User: How can a nanobody cover exposed hydrophobic side chains on a pair of helices while accommodating the charged groups around them? That is the problem at this site on a sulfurtransferase TusA family protein from Natrialbaceae.

Target: MTDARNPDVTIDSRDASCPGPLIDLIGKVKGLDAGTVVELQPTERNSTTDVPEWLEEAGYDLVDIEERNEYWSIYLEVN

Starting nanobody: EVQLQASGGGFVQPGGSLRLSCAASGATFENSAMGWFRQAPGKEREFVSAIFSGLARPHYYADSVKGRFTISRDNSKNTVYLQMNSLRAEDTATYYCAWIPYGPDPDEYPYWGQGTQVTVSS

Predicted complex (target, then binder):
């Protein structure tokens, strides 16, 4: 088991505008094993709403959202 | 079997309009996104617009097309449309329709249609 602050996979979406971070996430999570903790790094505030909403729709677990200096870290777990 | 048929491309002068259509079969909108990507010669494929199922804000646009392009869907025809207005030379590309499933079936993967060419030139 990986701590939320030590993710197994990090998706750097800091150069992408919405919905790029969400599209990156969708494309990468289907191949991951259950229990994998993923960190997604968007720069737009809208992602802090859209990504959790999508996680609930798709059946993934939101672990945490941390605001950083110029981006957010959104942590989710593949179940 | 998933099939996506894109149509509506062509030649147009700057400032003109085109409407792209993407008719889908074997793919459902539930738990998925449908939309458009484009690729110009020598460039990477880039996102244009999409409709996401299940989100409160379902319509998305790349910054470069906001205010000029409008995505819509006709559920009865399982077809997604992209209305492209105020076209510019920079919009010249092959446009691809895509279906991006995010439902629970692990064997459902993204599918890409055949491209349709859009050329904007004076």
């Amino acid at each position: 088991m990986t701590d939320a602050r030590n993710p197994d996979v990090t998706i750097d979406s800091r150069d992408a505008s919405c919905p790029g971070p969400l599209i990156d996430l969708i494309g990468k999570v289907k191949g991951l094993d259950a229990g994998t903790v993923v960190e997604l790094q968007p720069t737009e505030r809208n992602s802090t709403t859209d990504v959790p909403e999508w996680l609930e729709e798709a059946g993934y677990d939101l672990v945490d959202i941390e605001e950083r200096n110029e981006y957010w870290s959104i942590y989710l777990e593949v179940n | 079997e998933v099939q996506l048929q894109a149509s509506g491309g062509g030649f147009v002068q700057p400032g003109g309009s085109l409407r792209l259509s993407c008719a889908a079969s074997g793919a459902t909108f539930e738990n998925s996104a449908m939309g458009w990507f484009r690729q110009a010669p020598g460039k990477e494929r880039e996102f244009v617009s999409a409709i996401f199922s299940g989100l409160a804000r379902p319509h998305y646009y790349a910054d470069s097309v906001k205010g000029r392009f409008t995505i819509s869907r006709d559920n009865s025809k399982n077809t997604v449309y992209l209305q492209m207005n105020s076209l510019r030379a920079e919009d010249t590309a092959t446009y691809y329709c895509a279906w991006i499933p995010y439902g629970p079936d692990p064997d459902e993967y993204p599918y890409w249609g055949q491209g349709t060419q859009v050329t904007v030139s004076s």

Expert: Burying nonpolar surface is generally favorable, but polar groups that lose water need new partners. Here the target's P19, L22, I23, I26 and W54 lie alongside its D50, E53, E57 and K30. Numbering is sequential along each chain, with no antibody scheme. All structures and binding outcomes here are computed, not measured.

User: The first step pairs E30->D in CDR1 with P110->I in CDR3. What happens?

Expert: Predicted binding is improved, and this becomes the working design. Neither position holds a steady target contact before or after. Elsewhere, the binder's P101 gains a backbone hydrogen bond to target K30 as binder D105 loses one, and binder N31 gains a bond to the backbone of target E57. The loops may settle differently, but neither mutation can be credited alone.

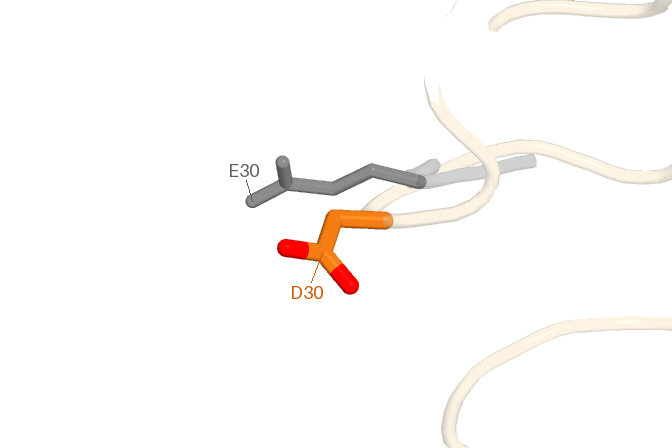
E30->D, with the old side chain gray and the new one orange; target residues, blue in close-ups, are too distant to appear here. The close-ups each come from a single predicted structure, whose polar contacts are dashed; the description keeps to bonds found in a majority of the models.

User: What about Y102->E in CDR3?

Expert: It is predicted to destabilize the complex greatly, so tyrosine stays. The ring rests against target I26, W54, E57 and A58, whereas the glutamate variant cannot be placed reliably. A carboxylate probably suits this largely nonpolar patch poorly, especially beside another acid.

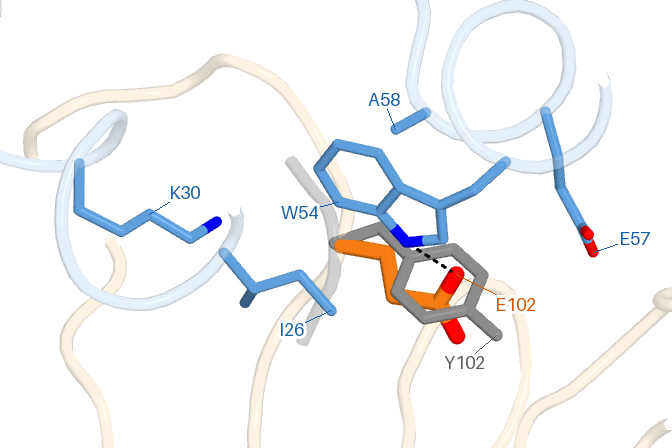
Y102->E with target I26, K30, W54, E57 and A58.

User: And A56->K in CDR2?

Expert: This is expected to help, and it is carried forward. Lysine keeps alanine's backbone hydrogen bond to target E53 and adds packing against that residue. Its long, positive side chain plausibly suits the acidic surroundings, although no salt bridge appears. The binder's P106 and E108 also gain contacts with target K30.

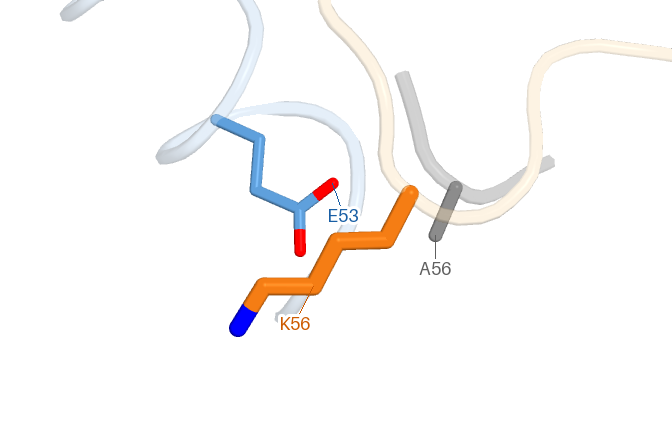
A56->K beside target E53.

User: How does G103->N in CDR3 fare?

Expert: Predicted binding is reduced, so the working design keeps glycine. Asparagine trades a backbone hydrogen bond to target K30 for a bond to the backbone of target A58. The bonds from binder P101 to target K30 and binder P104 to target G31 also disappear, suggesting that a side chain here disturbs the surrounding loop.

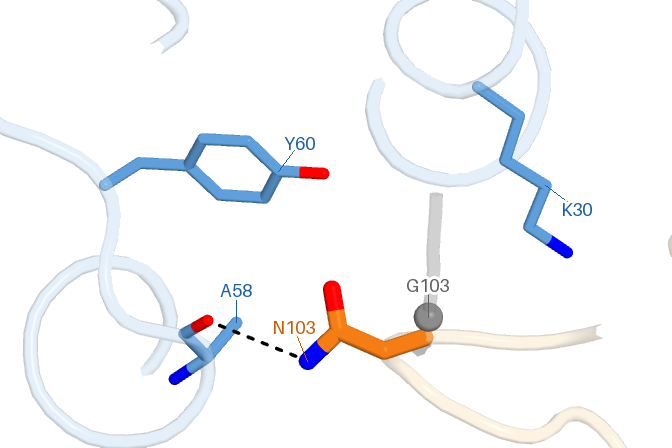
G103->N with target K30, A58 and Y60.

User: What does Y109->E do, further along that loop?

Expert: The predicted effect is strongly negative, and the mutation is dropped. Tyrosine hydrogen-bonds to the backbone of target I23 and lies against target G27 and K30. Glutamate makes no lasting contact, perhaps because it lacks both the broad ring and a hydroxyl to donate that bond.

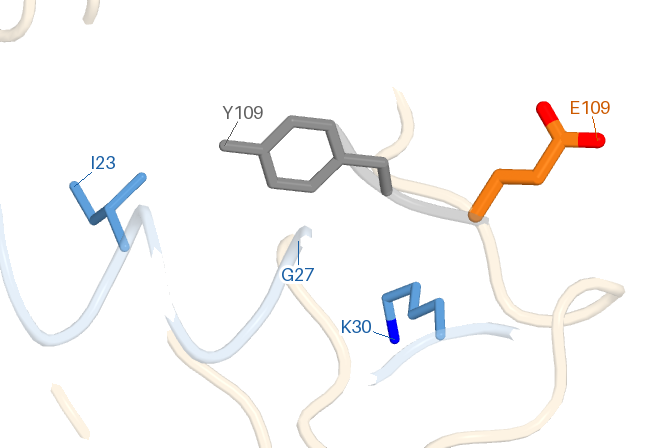
Y109->E with target I23, G27 and K30.

User: What comes of N31->I in CDR1?

Expert: It is predicted to stabilize the complex and joins the working design. Asparagine hydrogen-bonds to target E57, including its backbone, while isoleucine only grazes it. The salt bridge from binder R57 to target D50 is lost too, so the contacts do not explain the gain.

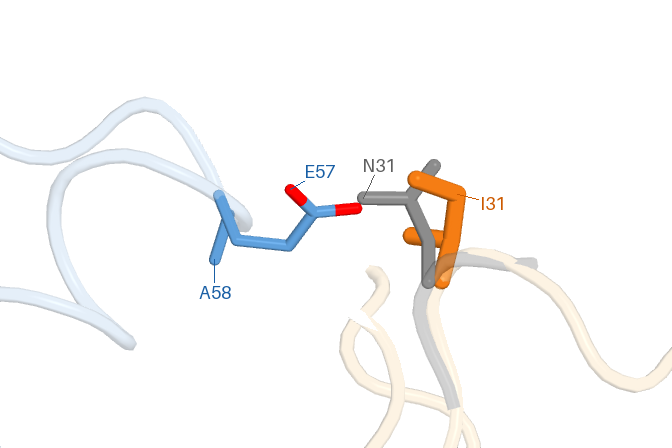
N31->I near target E57 and A58.

User: How about G54->S in CDR2?

Expert: That is expected to hurt considerably, and glycine remains. Serine turns a faint contact with target E57 into a hydrogen bond, and binder R57 regains its salt bridge. However, binder F52 loses its packing with target I23, and binder P101 its bond to target K30. The new bond may come at the expense of the wider fit.

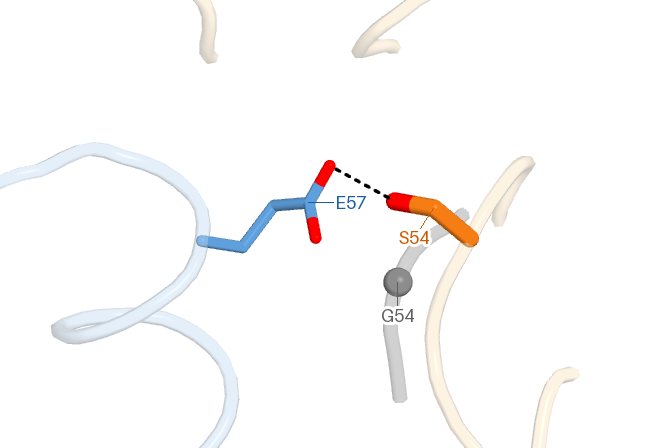
G54->S beside target E57.

User: And G54->N at the same position?

Expert: Predicted binding is sharply reduced, so this is set aside too. Asparagine sits more closely against target E57 than glycine does, with no other contacts changing. The cost may lie in loop geometry, since glycine allows backbone angles that are harder for other residues.

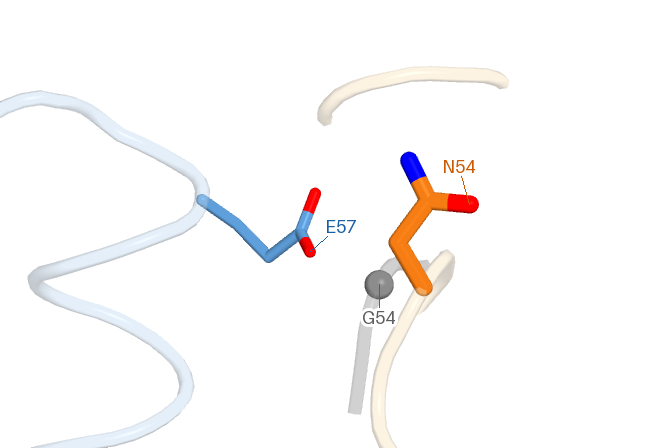
G54->N beside target E57.

User: What follows from P101->A in CDR3?

Expert: The predicted effect is large and negative, and proline is retained. Its backbone hydrogen bond to target K30 gives way to glancing contacts with target I26 and K30. Next door, binder Y102 loses its packing against target I26, W54 and E57. Proline's rigidity probably helps position that aromatic ring.

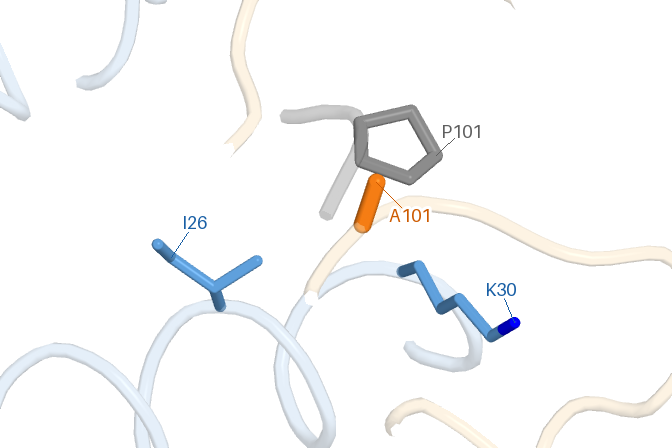
P101->A with target I26 and K30.

User: This step combines F52->V in CDR2 with Y109->W in CDR3. What is the result?

Expert: Together they are predicted to destabilize the complex severely, and neither is kept. Phenylalanine spans target P19, L22, I23 and I26, while the smaller valine reaches only L22 and I26. Tryptophan loses tyrosine's contact with target G27, and the nanobody shifts on the target. Poorer hydrophobic coverage is a likely cause, though the two effects cannot be separated.

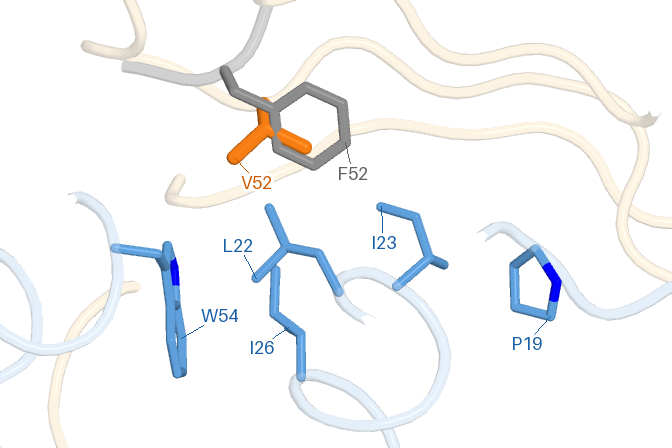
F52->V with target P19, L22, I23, I26 and W54.

User: What does G103->A give?

Expert: It is expected to hurt badly and is not adopted. Alanine has no steady contact in place of glycine's bond to target K30. Binder P104 loses its bond to target G31, and binder F52 and Y102 both stop packing against target I26. Even a methyl group seems too much for this part of the loop.

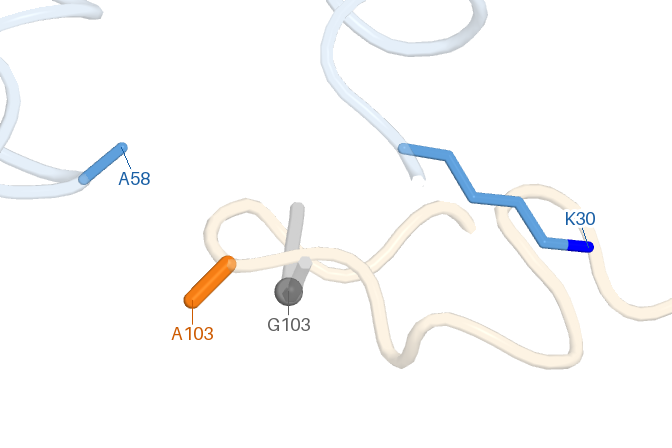
G103->A with target K30 and A58.

User: And S53->T in CDR2?

Expert: Predicted binding is greatly reduced, so serine stays. Both residues merely brush target E57, and binder R57 actually gains contacts with target N46 and D50. These changes leave the loss unexplained.

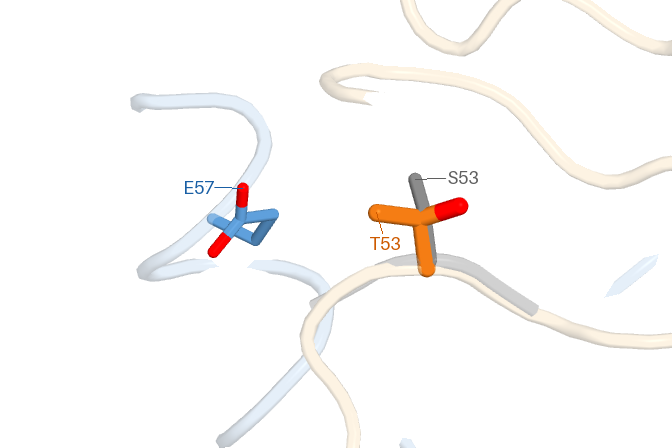
S53->T near target E57.

User: How does G54->K compare with the working design?

Expert: Its predicted effect is strongly negative, and it is discarded. Lysine lies against target E57, which glycine hardly reaches, but binder F52, Y102 and P104 each lose a contact. With serine, asparagine and lysine all disfavored, the position seems to need glycine's small size or backbone freedom.

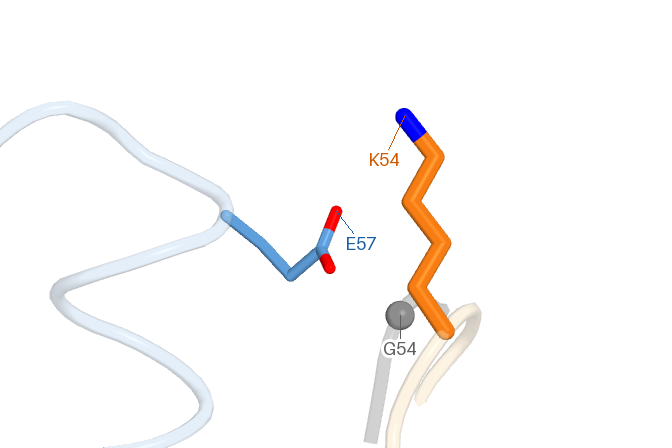
G54->K beside target E57.

User: What happens with G103->L?

Expert: Leucine is predicted to destabilize the complex greatly, leaving glycine in place. It only skims target A58 and Y60, and the backbone hydrogen bonds from binder positions 101, 103 and 104 all vanish. Asparagine, alanine and leucine each break the bonds at 103 and 104, which points to a loop shape that depends on glycine.

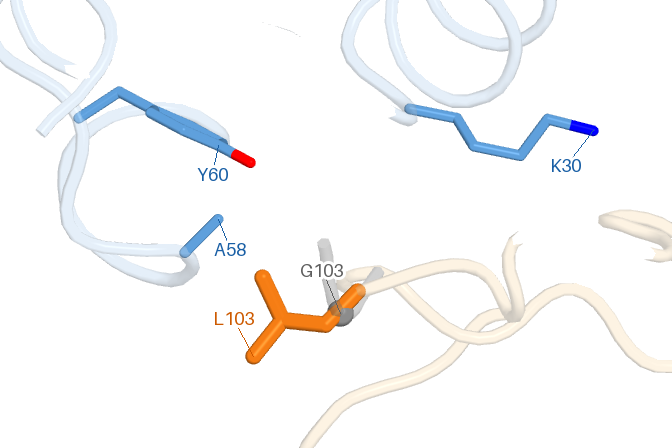
G103->L with target K30, A58 and Y60.

User: What about S53->M?

Expert: This is expected to hurt substantially and is left out. Methionine, like serine, makes only marginal contact with target E57. Binder R57 recovers its salt bridge, while binder E108 loses its backbone bond to target K30. Since threonine is also larger than serine, limited room within the loop is one possible reading.

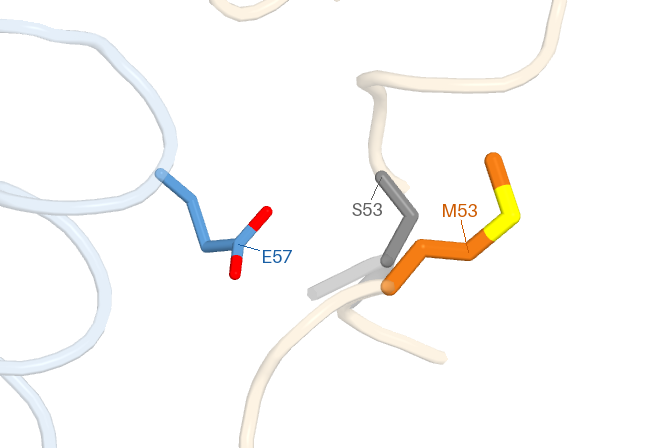
S53->M near target E57.

User: And I110->E in CDR3?

Expert: Predicted binding is much reduced, so isoleucine remains. It lightly touches target I23, whereas glutamate has no steady contact. Binder I100 also loses its packing against target I23 and I26, and binder P104 its bond to target G31. Isoleucine may therefore support the interface indirectly, through the arrangement of CDR3.

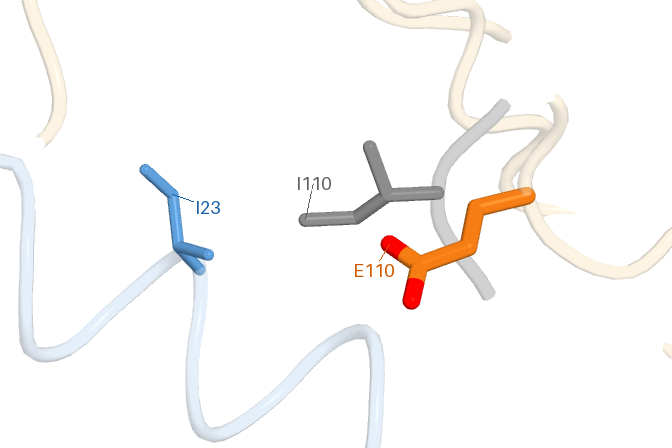
I110->E near target I23.

User: Which design is best overall, and what does this target want from a binder?

Expert: The best carries E30->D, N31->I, A56->K and P110->I. Its predicted binding is greatly improved over the start, and its interface is modelled with confidence.

Final nanobody: EVQLQASGGGFVQPGGSLRLSCAASGATFDISAMGWFRQAPGKEREFVSAIFSGLKRPHYYADSVKGRFTISRDNSKNTVYLQMNSLRAEDTATYYCAWIPYGPDPDEYIYWGQGTQVTVSS

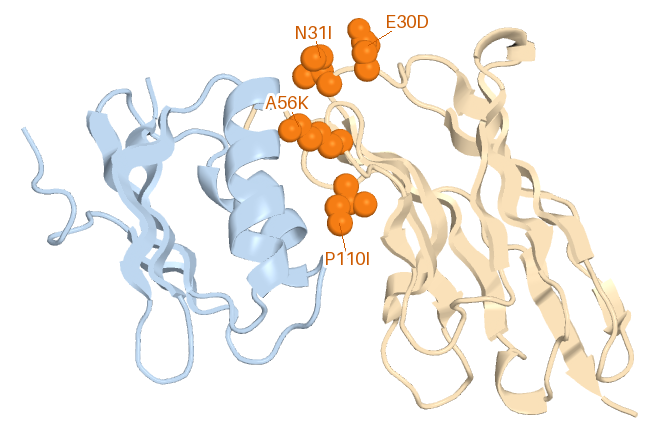
The final complex, with the target pale blue, the binder pale orange and side chains that differ from the start as orange spheres.

The predictions favor broad aromatic and nonpolar coverage of the helices. Binder F47, F52 and I100 together cover target P19, L22, I23 and I26, while binder L55 and Y102 meet target W54 and binder Y109 rests on target G27. The binder's Y60 adds a hydrogen bond to target D50. Of these positions, only 102 and 109 are mutated alone, and both strongly prefer tyrosine to glutamate.

Around that core, the predictions favor a CDR3 backbone that hydrogen-bonds to target K30 and G31, with proline at binder position 101, glycine at 103 and isoleucine over glutamate at 110. Near target E53 and E57, they favor lysine at binder position 56, isoleucine at 31, serine at 53 and glycine at 54.

They disfavor glutamate in place of the tested bulky CDR3 residues, and larger side chains at binder positions 53, 54 and 103, even when the change brings an extra hydrogen bond or salt bridge.